# A minibinder against a type 11 methyltransferase

The target is a type 11 methyltransferase from Oscillatoriales, possibly one domain of a larger protein. The site is built mainly from helices and loops, and mixes aromatic, aliphatic and acidic side chains.

Target sequence: MMNEIFWEIHRDLLRESPGGDEYTRQGFRMLPSLSQRKILDIGCGPGSSTLELARLTDGEITAIDIHQPYLESLKQKAIAEGFGERITCLNQSMSSLNFPPSSFDIIWAEGSIYIMGFETGLKQLKSYLKSGGYMMVSELVWLRDNPPSEVYDFWQADYPAMKNLWELSEIIANCGYEIINQFTLPERGWLNYYNPLEERINHLYRIYQDNQEGLKILDMEKREVEIYREYHEWYGYEFFILHNP

Starting binder, 66 residues: DDDDDIDFLIELMFYPDYRKSGFARNLLVEYLRKRGLPPPMSPEEMKKMTPAELYDAFKEYFEELR

Predicted complex (target, then binder):
């Protein structure tokens, strides 16, 4: 029941997090390499970032997610675009990976490393990354000190480990990476996710008006959009382009 | 269908939205409380755990209950 309602909200959304092809491309073009490489895409979701990476390089991409329907969607899109032989989809937990050490030239974790924990993920994924390889990670972050209590309490309820830019930079350095570049996701990147989601939410409120479980999920989704609309200057997604020396 | 909803909530901890991971955890704890079952760890311990750690713990716990 709850499963069906959640996936009706999210059915066929192009993205399951803030972002966009242009920002995946921006991050990729900050890398110094032009040759094809082995890429690990962690927590790929329905695969917008995975597909854009495949357009930007002739390398091989391993895309990992625990949600099999996302991987099925990605696989179909990859075949349709002619990438079927270059994208391998694996239904695996990112906490249970078993690749040989130093298997990948690039590890890509767009909005997903928090699942492992930012520091723990950076440390664990480092073993799969070649010396001289690169990592892109993006993370939810406080952009300003002393956020208003409403937005602070909102994120603290579900992500108490949320940090500011200075703290994340310190963690990155302590894990042995060098920051090559970084950027903050602009508002358009957030609206690429929130605009279609809000349209779906508004439609589904009429359908689920007498279903308390449906309303609970819809309220949760709507509240996040409302918080962003009011407090978007206080927090964001930071993309970090990292070198593993 | 209870099993389907539980499996869904456990999987939702890996969702790429920080809010939904916490939401799923709280619903699983409420489900256990309504049935007079303890959670696999204390609320204080849960706050210190990553979504991946919570996923493994809840998945193992519910597999043992089945």
């Amino acid at each position: 029941m709850m499963n069906e309602i959640f996936w009706e909200i999210h059915r066929d959304l192009l993205r399951e997090s803030p972002g966009g092809d242009e920002y995946t491309r921006q991050g990729f073009r900050m890398l110094p390499s032009l040759s094809q490489r082995k890429i690990l895409d962690i927590g790929c979701g329905p695969g917008s970032s995975t597909l854009e990476l495949a357009r930007l390089t002739d390398g091989e991409i391993t895309a990992i997610d625990i949600h099999q329907p996302y991987l099925e969607s990605l696989k179909q899109k990859a075949i349709a675009e002619g990438f079927g032989e270059r994208i391998t989809c694996l239904n695996q937990s990112m906490s249970s990976l078993n690749f040989p050490p130093s298997s990948f030239d690039i590890i890509w974790a767009e909005g997903s490393i928090y699942i492992m924990g930012f520091e723990t993920g950076l440390k664990q994924l480092k073993s799969y990354l070649k010396s001289g390889g690169y990592m892109m990670v993006s993370e939810l972050v406080w952009l300003r000190d002393n956020p208003p209590s409403e937005v602070y309490d909102f994120w603290q309820a579900d992500y108490p480990a949320m940090k500011n830019l200075w703290e994340l930079s310190e963690i990155i350095a302590n894990c042995g990476y060098e920051i090559i570049n970084q950027f903050t996701l602009p508002e358009r990147g957030w609206l690429n996710y929130y605009n279609p989601l809000e349209e779906r939410i508004n439609h589904l409120y009429r359908i689920y008006q007498d279903n308390q479980e449906g309303l609970k999920i819809l309220d949760m989704e709507k509240r996040e959009v409302e918080i962003y609309r009011e407090y978007h200057e206080w927090y964001g997604y930071e993309f970090f382009i990292l070198h593993n020396p | 269908d209870d099993d389907d909803d539980i499996d869904f909530l456990i999987e939702l901890m890996f969702y790429p939205d920080y809010r939904k991971s916490g939401f799923a955890r709280n619903l699983l704890v409420e489900y256990l409380r309504k049935r007079g079952l303890p959670p696999p760890m204390s609320p204080e311990e849960m706050k210190k755990m990553t979504p991946a750690e919570l996923y493994d713990a809840f998945k193992e716990y519910f597999e043992e209950l089945r």

All structures and effects described here are computed, with each design judged at its predicted interface and none measured. Each step alters the parent sequence, meaning the best design so far.

## Step 1: D5E

The predicted affinity of the D5E variant comes out even with the parent sequence. In the binder's first helix, Asp5 hydrogen-bonds to the backbone of target Met2. The longer glutamate also reaches the backbone of target Asn3, but binder Leu9 leaves Met2, perhaps cancelling the gain. Asp5 stays.

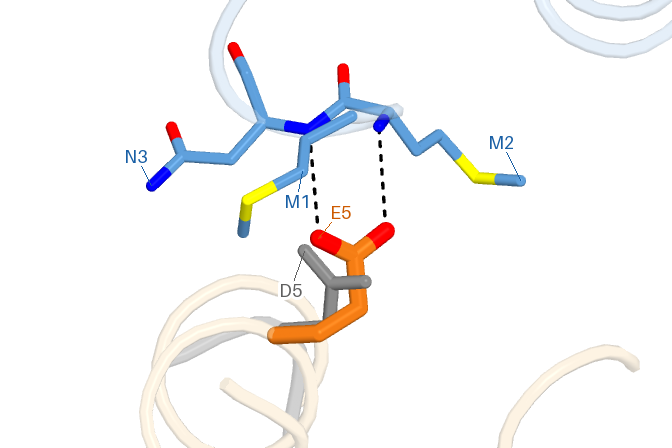
D5E beside target Met1, Met2 and Asn3, with the old side chain gray, the new one orange and target residues blue. Throughout, dashed lines are the polar contacts of just the one model drawn; the text goes by what most predictions agree on, which may be fewer bonds.

## Step 2: F14L

F14L leaves the modelled complex about as stable as before. Binder Phe14 lies against target Ile66, Ser93, Met94 and Ile115. Leucine retains only Ile66, and binder Glu11 loses target Ile66 and His67. The contacts do not explain this tolerance. Phe14 is retained.

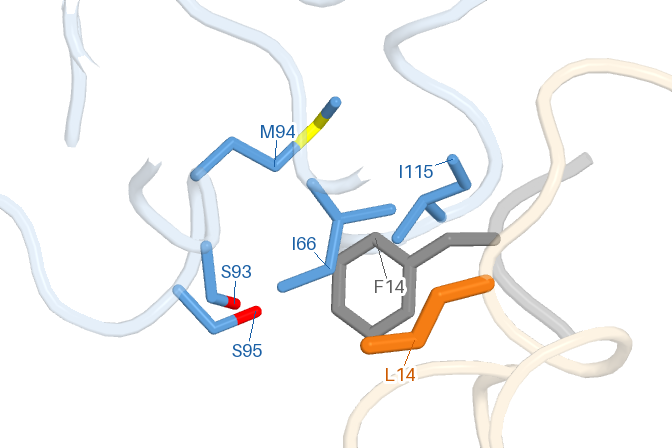
F14L with target Ile66, Ser93, Met94 and Ile115.

## Step 3: F14I

If F14I were made, binding would probably be unaffected. Isoleucine keeps target Ile66 and Ile115 while giving up Ser93 and Met94, and binder Glu11 again disengages. The aromatic ring appears dispensable, but the parent sequence stands.

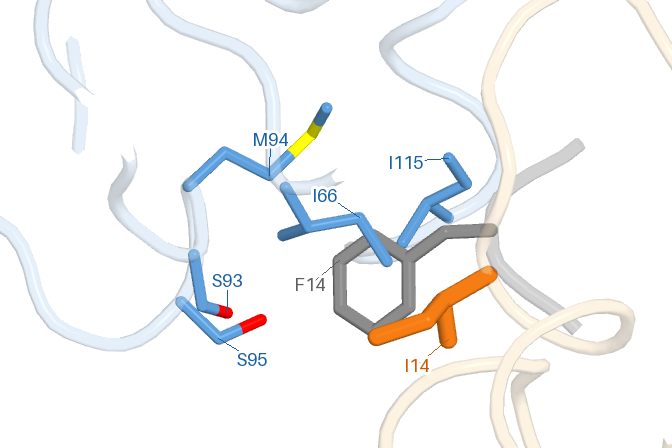
F14I with target Ile66, Ser93, Met94 and Ile115.

## Step 4: D5T

With D5T, the binder's predicted hold loosens. Threonine only grazes target Asn3, and the hydrogen bond to the backbone of target Met2 disappears. Aspartate and glutamate both make that bond, suggesting that a carboxylate suits this spot. The change is dropped.

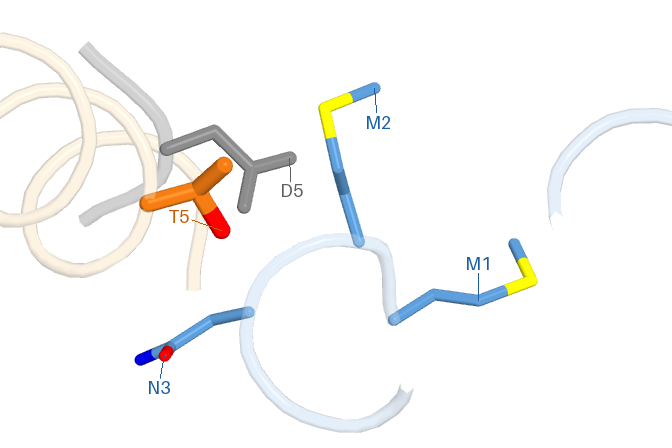
D5T beside target Met1, Met2 and Asn3.

## Step 5: E11R

For E11R, the computed verdict is worse. Binder Glu11 rests against target Ile66 and hydrogen-bonds to target His67, whereas arginine finds no lasting partner. Its long, positive side chain is presumably a poor replacement for a hydrogen-bond acceptor. Glu11 stays.

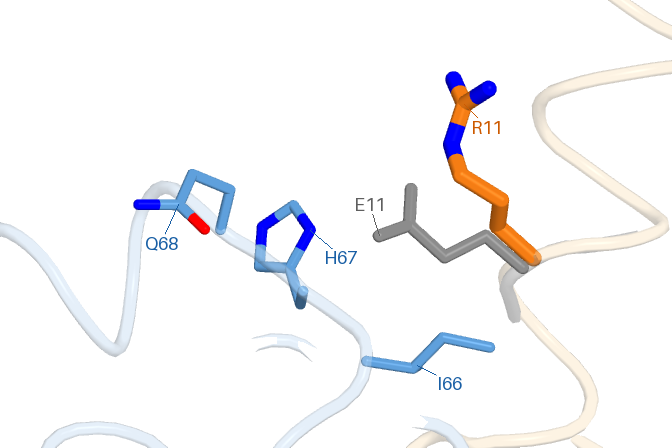
E11R near target Ile66, His67 and Gln68.

## Step 6: L12F/Y18D

The binder bearing L12F/Y18D is predicted to underperform the parent sequence. Binder Tyr18 sits among target Tyr114, Trp155, Tyr159 and Tyr237, hydrogen-bonding to Glu139 and the Leu140 backbone. Aspartate abandons this aromatic pocket for target Asp158, and the pose shifts. Binder Phe12 keeps leucine's contact with target Phe6 and adds His10 and Arg15. Emptying the pocket may be costly, but neither change is tested alone, and neither is kept.

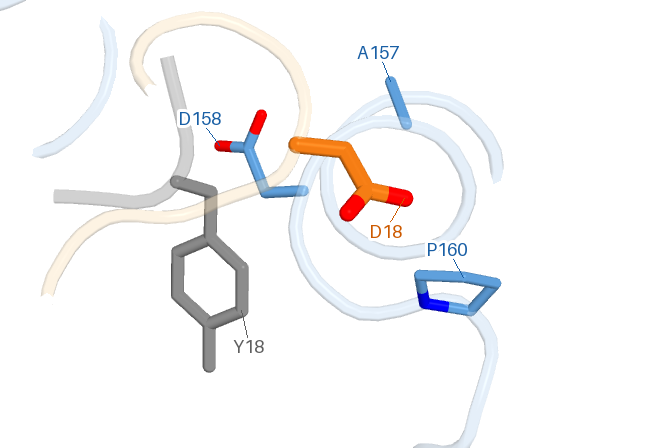
Y18D near target Ala157, Asp158 and Pro160, with the old binder laid onto the new pose.

## Step 7: G22E

In predicted affinity, G22E falls behind the parent sequence. Binder Gly22, in the second helix, just brushes target Asp158, and glutamate just brushes target Ala157. Binder Phe8 and Leu9 also lose target Met2. Repulsion from Asp158 is a plausible cause, and glycine remains.

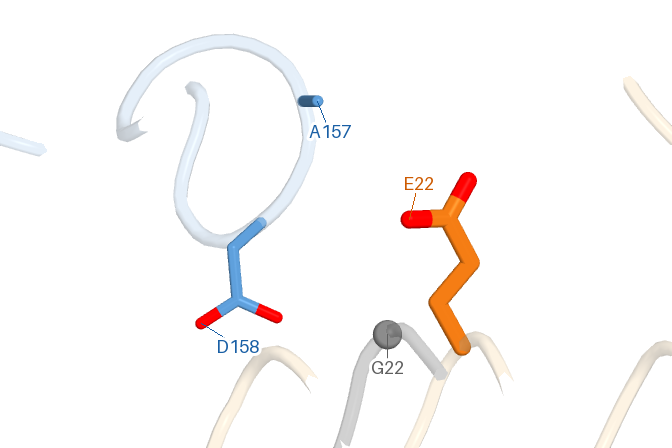
G22E beside target Ala157 and Asp158.

## Step 8: M13R

M13R greatly destabilizes the modelled complex. Binder Met13 makes only glancing contact with target Ile115, yet the arginine variant cannot be placed reliably on the target. The contacts cannot explain so large an effect, though methionine might support the binder's own fold. The change is discarded.

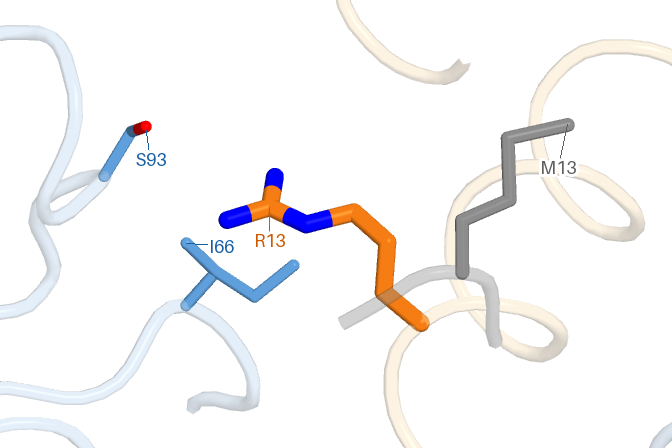
M13R near target Ile66 and Ser93, with the variant laid onto the earlier pose.

## Step 9: D17N/Y18M

If D17N/Y18M were made, binding would be expected to improve. Binder Asp17, in a loop, sits close to the like charges of target Glu221 and Glu224, while neutral asparagine lies against target Glu16. The pose shifts, and binder Met18 meets target Phe6, Trp7, His10 and Glu16 instead of the aromatic pocket. Relief of repulsion may contribute, although the two effects cannot be separated. Both changes enter the parent sequence.

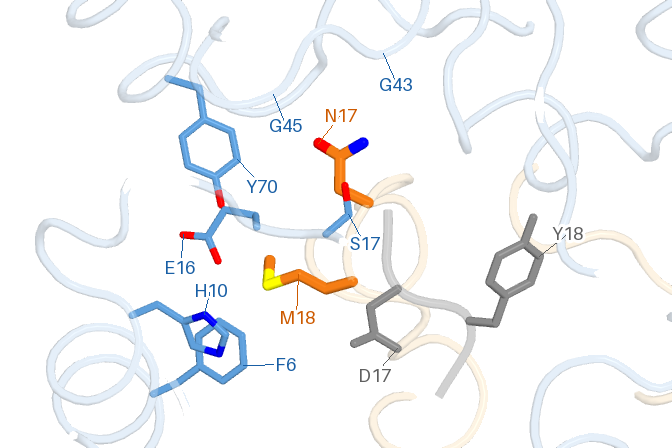
D17N/Y18M with target Phe6, His10, Glu16 and Ser17, the old binder laid onto the new pose.

## Step 10: D5W/L12I

With D5W/L12I, the modelled grip slackens. In this parent sequence, binder Asp5 hydrogen-bonds to the backbones of target Met2 and Asn3, whereas tryptophan merely leans on Asn3. Binder Ile12 touches target Phe6 as leucine does, and the pose moves. The lost bonds echo D5T, but either change could be responsible. Both are dropped.

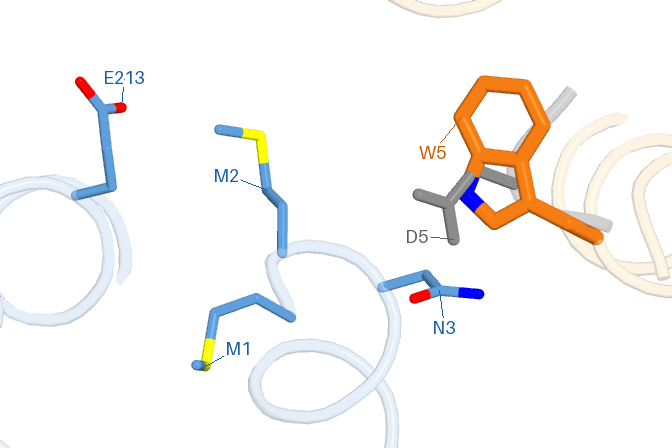
D5W with target Met1, Met2, Asn3 and Glu213.

## Step 11: M18P

For M18P, the computed verdict is better. The pose shifts again, and binder residue 18 leaves the patch around target Phe6 to rejoin target Tyr114 and Tyr159. Binder Tyr15 trades a hydrogen bond with target His67 for one with His10. Proline sits well against aromatic rings and may also steady the start of the second helix. It is carried forward.

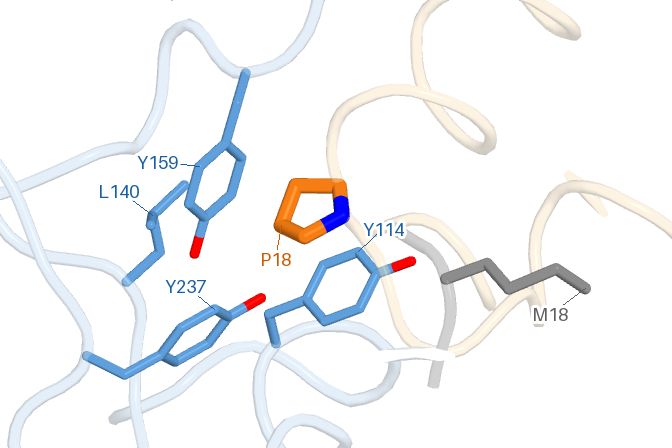
M18P with target Tyr114, Leu140, Tyr159 and Tyr237, the old binder laid onto the new pose.

## Step 12: F14V

The binder bearing F14V is predicted to perform like the parent sequence. Valine keeps target Ile66 and Ile115 but no longer reaches Ser93 or Met94. As with leucine and isoleucine, a smaller hydrophobic group seems sufficient. Phe14 stays.

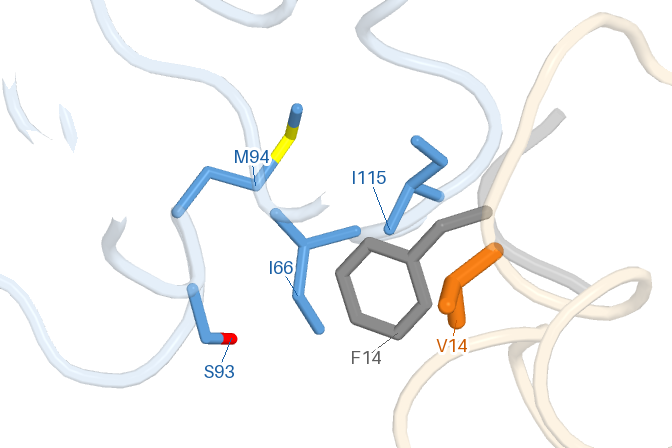
F14V with target Ile66, Ser93, Met94 and Ile115.

## Step 13: Y15H

The predicted affinity of the Y15H variant comes out ahead of the parent sequence. Binder Tyr15 touches target Phe6 and hydrogen-bonds to target His10, Glu16 and Tyr193. Of these, histidine keeps only Glu16, while the binder backbone still bonds to target Tyr114. Elsewhere, binder Arg25 gains a salt bridge with target Asp158, and binder Pro16 and Phe23 reach target Ser17 and Lys216, respectively. The smaller ring may let its neighbours settle more favorably. His15 is adopted.

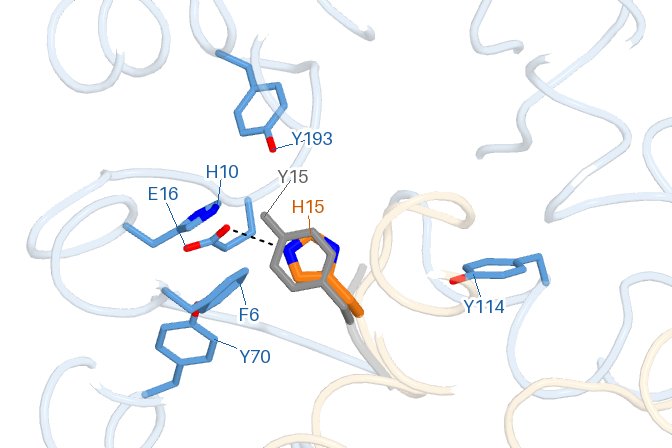
Y15H among target Phe6, His10, Glu16, Tyr114 and Tyr193.

## Step 14: F14R/P18V

F14R/P18V strongly destabilizes the predicted complex. Binder Arg14 keeps only target Ile66, and binder Val18 keeps target Tyr114 and Tyr159 but loses Trp155. Hydrogen bonds from binder Glu11 to target His67 and from binder His15 to target Glu16 also vanish. A charge on a hydrophobic patch, the loss of proline's rigidity, or both could be at fault. Neither change is kept.

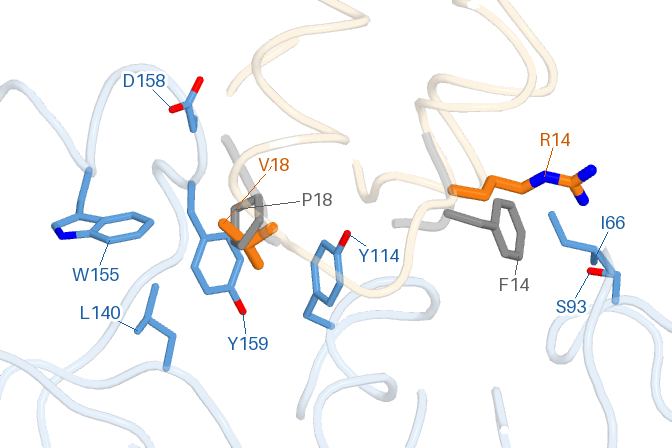
F14R/P18V with target Ile66, Ser93, Tyr114, Trp155 and Tyr159.

## Step 15: K20V

If K20V were made, predicted binding would be much the same. Binder Lys20 forms a salt bridge with target Glu221, hydrogen-bonds to Tyr193 and lies along Phe6, His10 and Met220. Valine touches only target Phe6. Perhaps lysine's bonds barely repay the cost of taking its charge out of water. Lys20 remains.

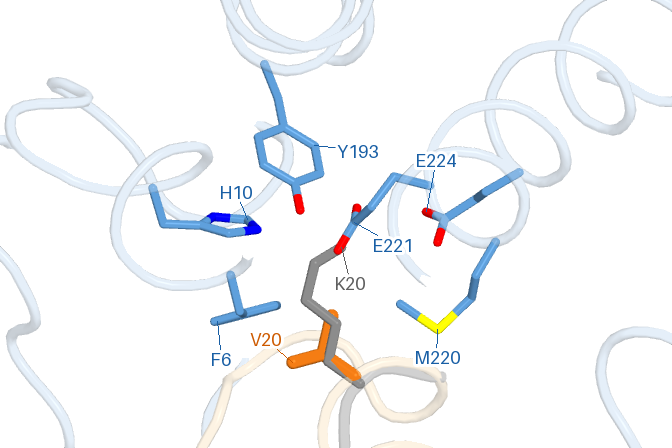
K20V with target Phe6, His10, Tyr193, Met220 and Glu221.

## Step 16: R25K

With R25K, the computed hold is essentially unchanged. Lysine loses the salt bridge that binder Arg25 makes with target Asp158. Binder Arg19 gains packing against Asp158 and a hydrogen bond to the backbone of target Phe154, which may compensate. Arg25 stays.

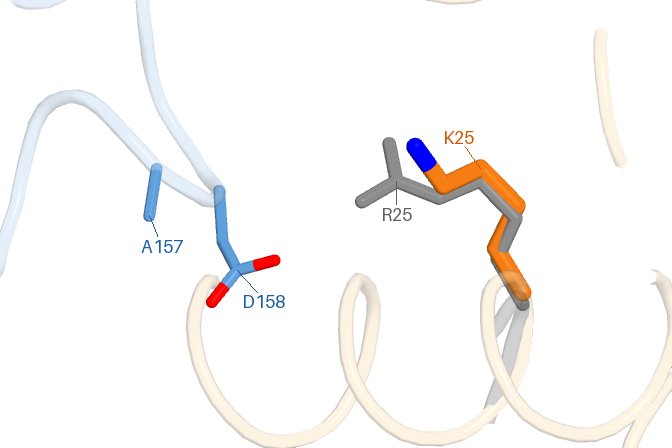
R25K beside target Ala157 and Asp158.

## What the target wants from a binder

The best design comes from step 13. It carries Y15H/D17N/Y18P relative to the start and is predicted to bind far better.

Final sequence: DDDDDIDFLIELMFHPNPRKSGFARNLLVEYLRKRGLPPPMSPEEMKKMTPAELYDAFKEYFEELR

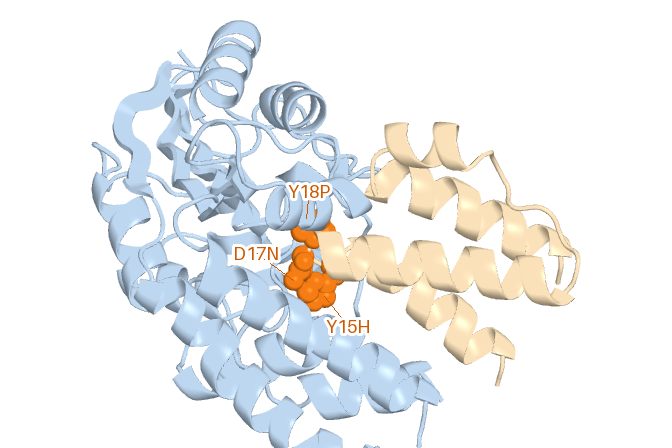
The final complex, with the target pale blue, the binder pale orange and the side chains that differ from the start as orange spheres.

The gains gather where the binder's first loop meets its second helix. The predictions favor histidine at position 15, bonded to target Glu16, and proline at 18, against target Tyr114, Trp155 and Tyr159. Neutral asparagine at 17 appears to suit the nearby target glutamates, although that change is never isolated.

Along the first helix, they favor a carboxylate at binder position 5 for the target's N-terminal backbone, glutamate at 11 for target His67, and a hydrophobic side chain at 14 for target Ile66, with valine, leucine, isoleucine and phenylalanine all serving. Binder Phe8, Arg19, Phe23, Pro51, Ala52 and Tyr55 also line the interface but go untested. The salt bridges from binder positions 20 and 25 each seem expendable.

The predictions disfavor threonine at binder position 5, arginine at 11 and especially 13, and glutamate at 22. They also count against the pairs L12F/Y18D, D5W/L12I and, heavily, F14R/P18V. Overall, they appear to reward matching the local shape and charge more than adding contacts.